# Tuning a minibinder against SsrA-binding protein

We start with a 66-residue minibinder that rests two strands and its first helix against SsrA-binding protein from Hydrogenovibrio crunogenus. Every structure and binding outcome here is a computer prediction, with nothing measured.

The target: MAKKKKQNNPNSIAQNKKARFDYFIEETFEAGLALEGWEVKSLRQGKVQINESYILLKNNEAWLFGALITPLITASTHSNHDPLRLRKLLMHRREIDRLMGLVDQKGFTVVPLGLHWSKGKVKISIGLAKGKKLHDKRATQKERDWNRDKQRIMKYHA

The starting binder: GKKSYAILLRRNAFNEKRGREVVRQISRFLGASEELVDENEKKFKEELKEQRKKGKPHFIFRFIVN

Modelled complex:
Amino acid sequence: MAKKKKQNNPNSIAQNKKARFDYFIEETFEAGLALEGWEVKSLRQGKVQINESYILLKNNEAWLFGALITPLITASTHSNHDPLRLRKLLMHRREIDRLMGLVDQKGFTVVPLGLHWSKGKVKISIGLAKGKKLHDKRATQKERDWNRDKQRIMKYHA
Amino acid sequence: GKKSYAILLRRNAFNEKRGREVVRQISRFLGASEELVDENEKKFKEELKEQRKKGKPHFIFRFIVN
Repeated sequence: MAKKKKQNNPNSIAQNKKARFDYFIEETFEAGLALEGWEVKSLRQGKVQINESYILLKNNEAWLFGALITPLITASTHSNHDPLRLRKLLMHRREIDRLMGLVDQKGFTVVPLGLHWSKGKVKISIGLAKGKKLHDKRATQKERDWNRDKQRIMKYHA
Repeated sequence: GKKSYAILLRRNAFNEKRGREVVRQISRFLGASEELVDENEKKFKEELKEQRKKGKPHFIFRFIVN
């Protein structure tokens, strides 16, 4: 994630702002993350990007895939620090079961929304997203605009 | 397979190499056979070309898992 206006929220570590523009978030959930000590140190320094990460659900477990946590230089020489390892979400099984059922419905997916500190621990916010209705309507309008209008399409780059 | 799993593929539409790797890794995590991993990657490559012609910055991709 790009480093930006996060300085207005001292508990925030990272935000996936584009998810809220791309999709309607019907419900949000908060979960812990099973992190190693080097990851916690990196998060204190903001060395994380979650804008290309995903929530994967399998076997009544939830996993954060593709979040990049970059090791601090002081951590690099003594252990294998995989910056892109899978990280298990710590949330109630009942919530995971509910999410798994909803994802099977057409148009639903689960997206990471942000990371923050809560009582000294790292928490992840995730959202149940149903973005097809809004996204499809916007795409249709942009196709019409592209034909002869001077509207520019802002491409998203990290 | 008869099961599918849908995710939003953002930013990967602008980086084919990473998108293909992500698709393969997620396919394996979801339990797809290596044959289905290859099929998902091929499907991703074809859908990415189509979405780039339409100028979309992202799209929903459905994995075939079993």

On the binder's first strand, Ile7 and Leu9 meet target Tyr54, while Arg10 pairs with target Asp22. From its first helix, Val22, Gln25 and Ile26 gather around target Phe65, with the binder's Phe29 a turn further along.

## 1. p.Arg10Lys/p.Phe29Tyr

Our first design, p.Arg10Lys/p.Phe29Tyr, ranks far lower than the start. Besides its salt bridge, binder Arg10 hydrogen-bonds to target Asn16 and the Lys18 backbone, and binder Phe29 nestles among target Leu56, Lys58, Trp63 and Leu86. The variant has no reliable placement. Lysine may fail to reproduce arginine's bonds, or the added hydroxyl may fit poorly.

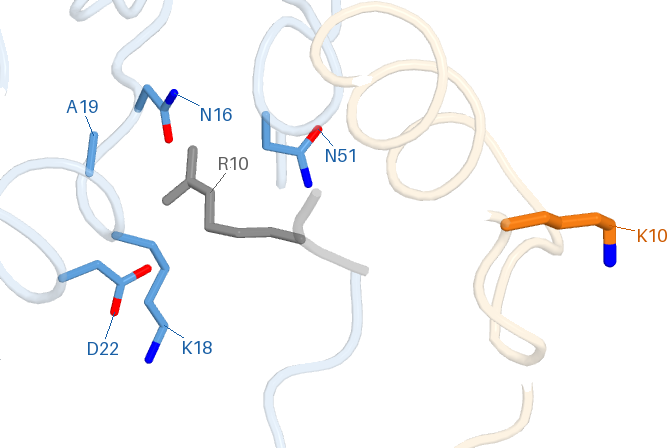
Binder p.Arg10Lys overlaid on the earlier pose, with the old side chain gray, the new one orange, and target residues including Asn16, Lys18 and Asp22 blue. Only one of the repeated predictions is pictured each time, with dashes for its possible hydrogen bonds; the description keeps to bonds found in a majority of the models.

## 2. p.Ile7Leu/p.Phe14Tyr

The pair p.Ile7Leu/p.Phe14Tyr is predicted to be very damaging. Binder Ile7 originally touches target Tyr54, whereas the binder's loop residue Phe14 has no lasting partner. The new contacts are uncertain, but since leucine stays hydrophobic, side-chain shape may matter at position 7.

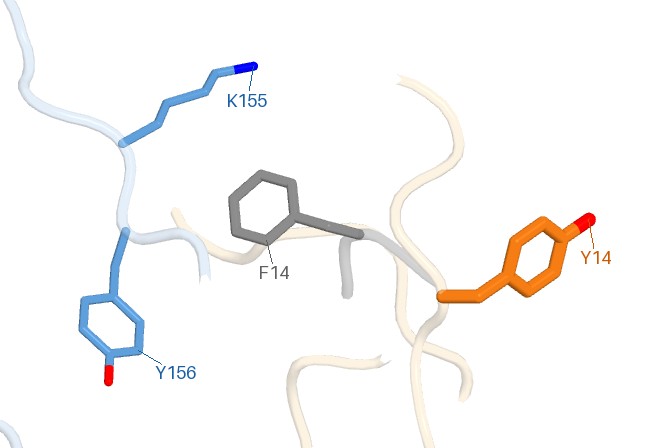
Binder p.Phe14Tyr on the earlier pose, near target Lys155 and Tyr156.

## 3. p.Ile7Ser/p.Gly55Ser

With p.Ile7Ser/p.Gly55Ser, the predicted effect is strongly negative, and no convincing complex emerges. Binder Gly55 lies in a loop without steady target contact. The likelier cost is putting a small, polar serine where isoleucine covers target Tyr54.

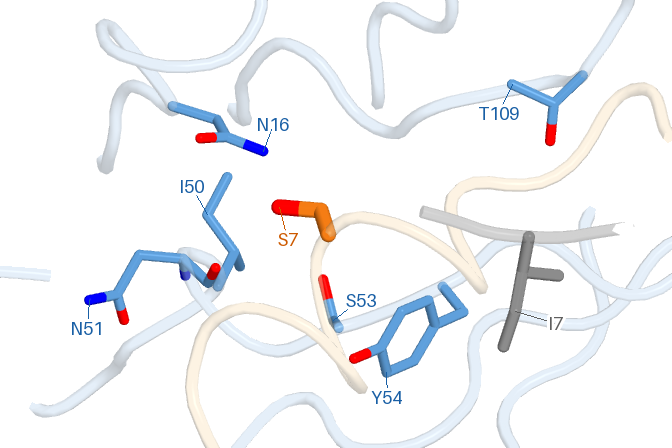
Binder p.Ile7Ser on the earlier pose, near target Ser53, Tyr54 and Thr109.

## 4. p.Ala6Tyr/p.Ile7Val

Next, p.Ala6Tyr/p.Ile7Val is computed to be highly unfavorable. In the running best, binder Ala6 hydrogen-bonds through its backbone to target Thr109. The variant cannot be placed with confidence; tyrosine might crowd the strand, or the shorter valine might cover less of target Tyr54.

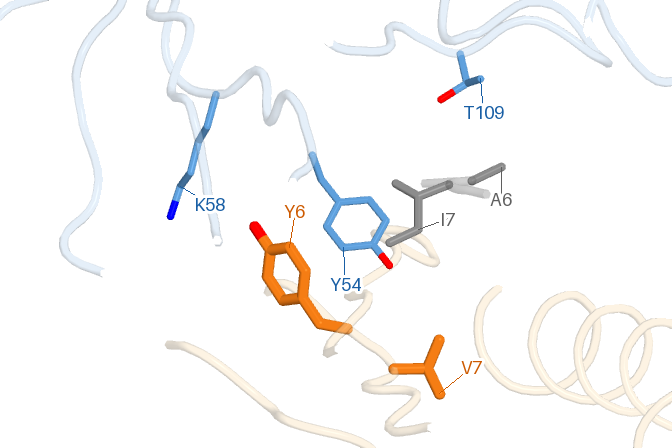
Binder p.Ala6Tyr/p.Ile7Val on the earlier pose, with target Tyr54, Lys58 and Thr109.

## 5. p.Ala6Ser/p.Phe14Lys

The mutations p.Ala6Ser/p.Phe14Lys are predicted to be tolerated, ranking about level with the start, which remains the running best. Although the binder shifts, its Ser6 keeps the bond to target Thr109, plausibly because that bond uses the backbone. Binder Lys14, like the phenylalanine it replaces, finds no regular partner.

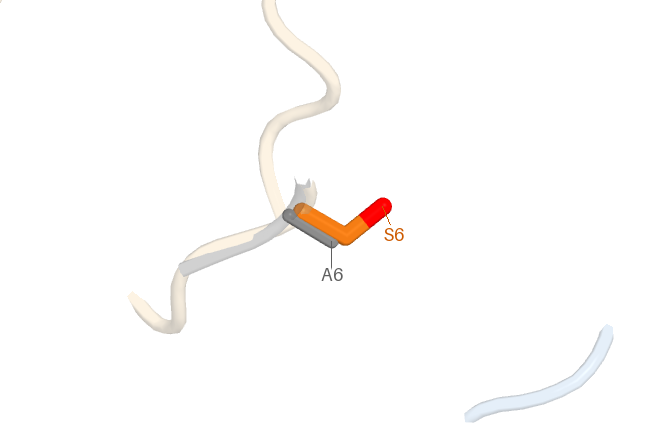
Binder p.Ala6Ser, with the old binder overlaid on the new pose and no target residue near enough to draw.

## 6. p.Phe29Asn/p.Ile60Arg

The design p.Phe29Asn/p.Ile60Arg is predicted to bind far more weakly. It removes both the ring beside target Leu56 and Trp63 and the second-strand isoleucine against target Tyr23. No dependable pose remains, perhaps because two hydrophobic contacts turn polar at once.

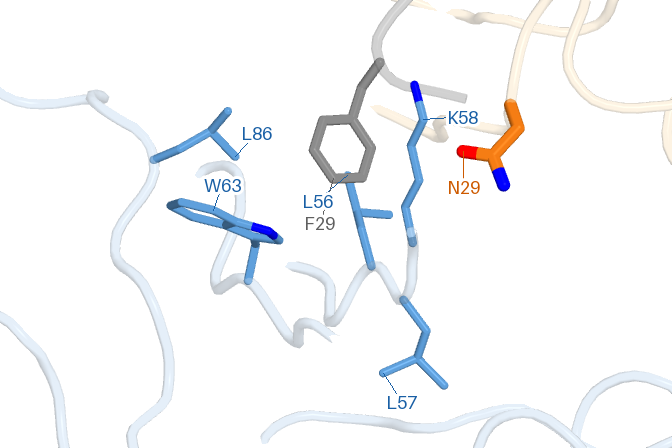
Binder p.Phe29Asn on the earlier pose, among target Leu56, Lys58, Trp63 and Leu86.

## 7. p.Arg11Ile/p.Leu30Asp

Now p.Arg11Ile/p.Leu30Asp ranks lower, with its placement unresolved. Isoleucine cannot keep the salt bridge from the binder's loop residue Arg11 to target Glu52. Binder Leu30 only grazes target Leu57 and Lys58, though aspartate there could unsettle the first helix.

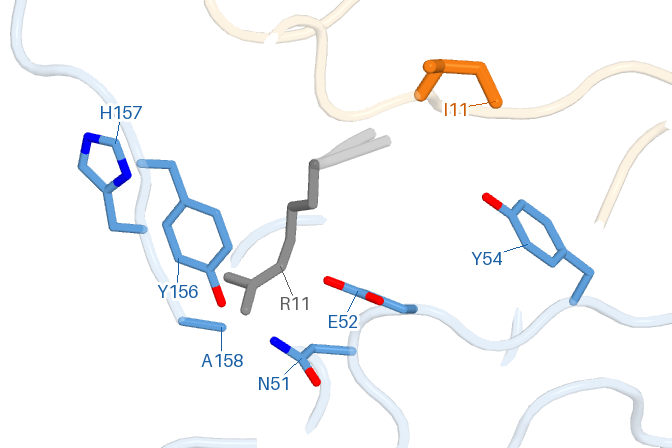
Binder p.Arg11Ile on the earlier pose, near target Asn51, Glu52 and Tyr54.

## 8. p.Tyr5Phe/p.Phe29Met

For p.Tyr5Phe/p.Phe29Met, the predicted effect is negative. Binder Tyr5, on the first strand, starts with only a glancing contact to target Leu57. We have no trustworthy new contacts, but flexible methionine may fill the patch around target Trp63 less well than a flat ring.

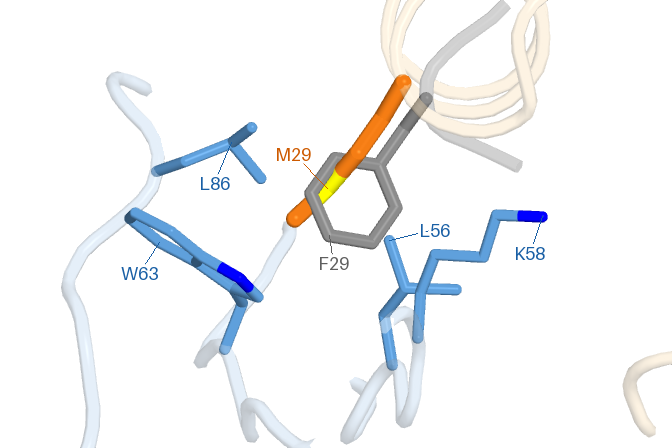
Binder p.Phe29Met with target Leu56, Lys58, Trp63 and Leu86.

## 9. p.Lys2Leu/p.Lys43Arg

The combination p.Lys2Leu/p.Lys43Arg is predicted to bind far more tightly and becomes the running best. Neither lysine has a steady target contact. Now Leu2, near the binder's amino terminus, lies against Ile153 and Met154 on a target helix, while Arg43, on the binder's second helix, brushes target Trp146 and Ile153.

The pose also moves. Binder Ser4 meets target Trp146, binder Tyr5 settles against target Leu57, and binder Arg10 trades target Asp22 for the Asn51 backbone. Covering hydrophobic helix surface is a plausible benefit, though neither mutation is tested alone.

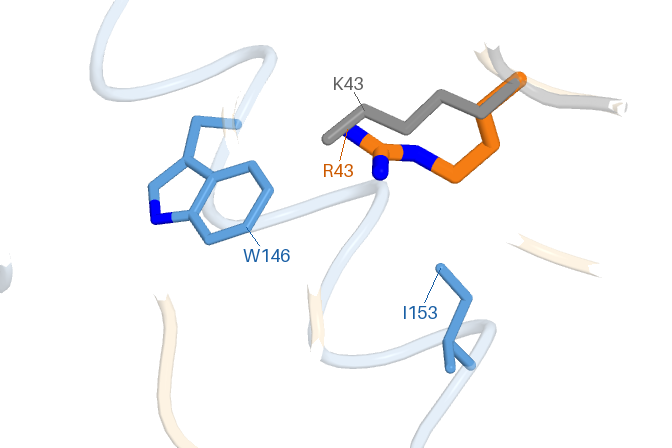
Binder p.Lys43Arg beside target Trp146 and Ile153, with the old binder overlaid on the new pose.

## 10. p.Leu8Arg/p.Arg10Met

Added to this running best, p.Leu8Arg/p.Arg10Met is computed to be very unfavorable. Beforehand, binder Leu8 touches target Tyr23 and Val111, and binder Arg10 engages target Lys18 and Asn51. Afterwards there is no credible pose, so the contacts cannot tell us which strand mutation is responsible.

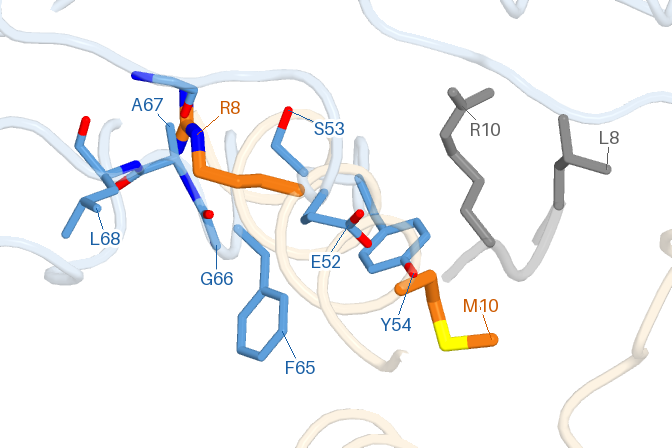
Binder p.Leu8Arg/p.Arg10Met on the earlier pose, with target residues including Glu52, Tyr54 and Phe65.

## 11. p.Arg10Met/p.Lys17Glu

The design p.Arg10Met/p.Lys17Glu ranks lower. Binder Met10 merely skims target Tyr54 and lacks arginine's hydrogen bond, while position 17 on the first helix has no steady partner either way. The binder shifts, and its Glu39 loses a salt bridge to target Arg152. This suggests that arginine's polar tip matters at position 10.

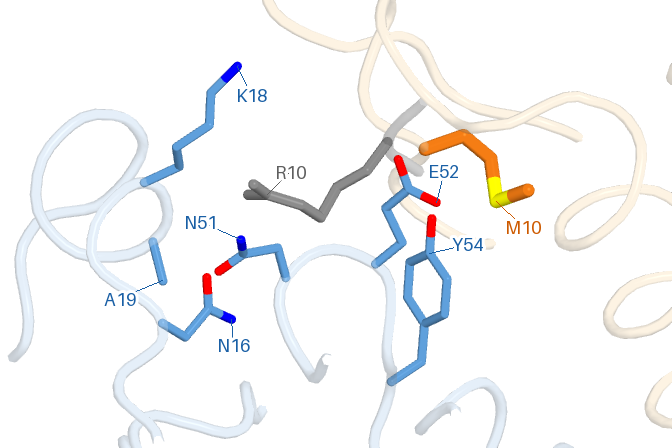
Binder p.Arg10Met near target Lys18, Asn51 and Tyr54.

## 12. p.Leu30Ile/p.Leu36Arg

Here p.Leu30Ile/p.Leu36Arg is predicted to be damaging. Binder position 30 gives up its light touch on target Leu57 and Lys58, and position 36, on the second helix, leaves target His157. As the pose shifts, binder Ser4 also loses target Trp146, so a looser fit along that target helix may be the cost.

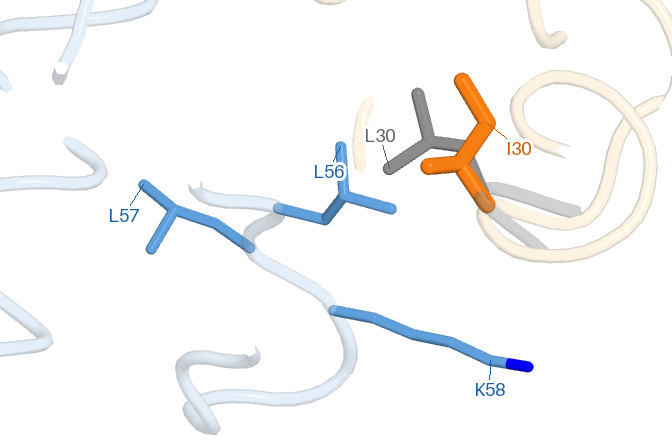
Binder p.Leu30Ile beside target Leu56, Leu57 and Lys58.

## 13. p.Arg11Asn/p.Arg62Met

With p.Arg11Asn/p.Arg62Met, the design ranks much lower. Binder position 11 has no persistent contact before or after, and position 62, on the second strand, stays against target Trp146, so local contacts don't explain the drop. Elsewhere, binder Arg10 regains target Asp22, but binder Tyr5 loses hydrogen bonds to the backbone of target Ile55 and Leu57.

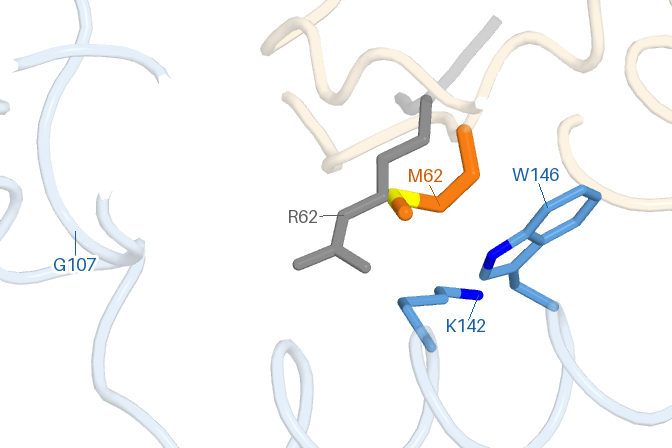
Binder p.Arg62Met with target Gly107, Lys142 and Trp146.

## 14. p.Leu8Arg/p.Glu21Arg

The pair p.Leu8Arg/p.Glu21Arg is predicted to be highly advantageous, and both mutations join the running best. Binder Arg8 keeps leucine's contact with target Tyr23, though not those with Val111 and Thr109. On the binder's first helix, where Glu21 had no stable partner, Arg21 forms a salt bridge with target Asp82 and leans on Leu84.

In the shifted pose, binder Arg18 also reaches target Leu84, and binder Arg10 recovers target Asp22. Reversing the charge near an aspartate plausibly helps, but we cannot divide the credit. Since Arg8 also appears in design 10, that loss probably reflects Met10 or the combination.

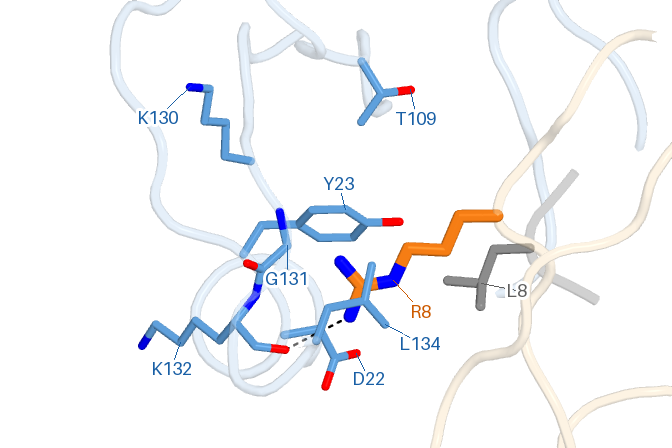
Binder p.Leu8Arg near target Asp22, Tyr23 and Thr109.

## 15. p.Arg8Val/p.Ile26Leu

The predicted effect of p.Arg8Val/p.Ile26Leu is sharply negative, and the pose becomes uncertain. Valine may be too short to reach target Tyr23 as arginine and leucine do. Alternatively, changing the branching of binder Ile26 may spoil its fit against target Leu56 and Phe65.

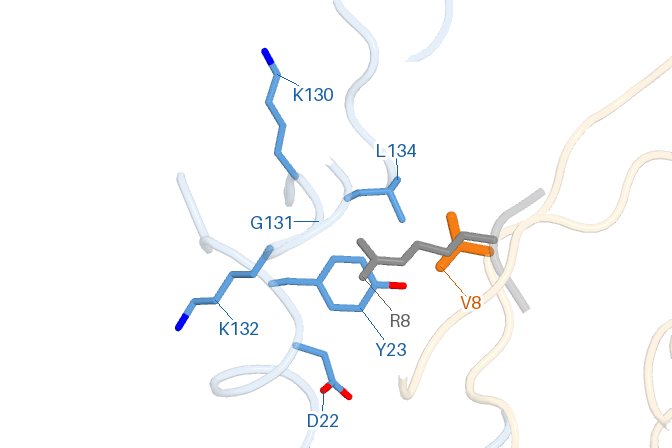
Binder p.Arg8Val on the earlier pose, near target Asp22, Tyr23 and Leu134.

## 16. p.Leu2Asn/p.Gln25Tyr

The design p.Leu2Asn/p.Gln25Tyr is predicted to bind much more weakly. In the running best, binder Leu2 covers target Ile153, while binder Gln25 touches target Phe65 and Leu86 and hydrogen-bonds to the Leu84 backbone. The variant has no clear placement; asparagine may be too polar for the first site, or tyrosine too bulky for the second.

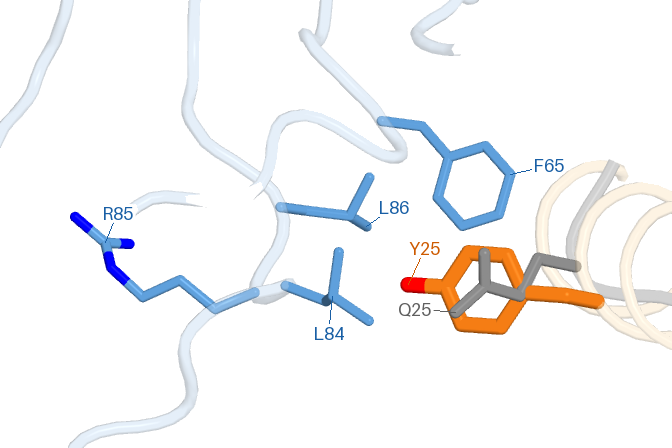
Binder p.Gln25Tyr with target Phe65, Leu84, Arg85 and Leu86.

## What this target wants

The overall best is design 14, which carries p.Lys2Leu/p.Leu8Arg/p.Glu21Arg/p.Lys43Arg and ranks far higher than the start, with a confidently predicted interface.

Its sequence: GLKSYAIRLRRNAFNEKRGRRVVRQISRFLGASEELVDENEKRFKEELKEQRKKGKPHFIFRFIVN

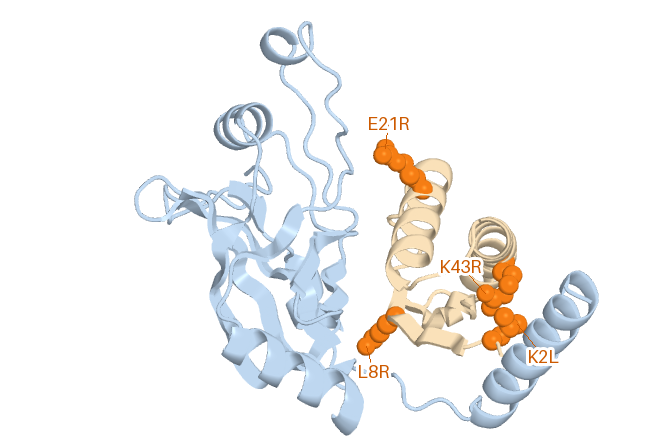
The whole final complex, with the target pale blue, the binder pale orange and side chains that differ from the start as orange spheres.

Because mutations always come in pairs, our lessons about single positions are inferences. The predictions favor a hydrophobic center, with binder Ile7, Leu9, Val22, Ile26 and aromatic Phe29 covering target Tyr54, Leu56, Trp63 and Phe65. They also favor reaching along the target's helix, with binder leucines 2 and 36 against Ile153 and His157.

Around these patches, they favor complementary charge: binder Arg10, Arg21 and Arg43 pair with target Asp22, Asp82 and Asp149, respectively. A long side chain at binder position 8 seems to suit target Tyr23, and glutamine at 25 supplies a hydrogen bond to the target's backbone.

The predictions argue against replacing binder Arg10 or putting polar residues at positions 2, 7, 29 and 36. Even conservative swaps deserve caution, since every design that alters binder Ile7, Ile26 or Phe29 ranks lower.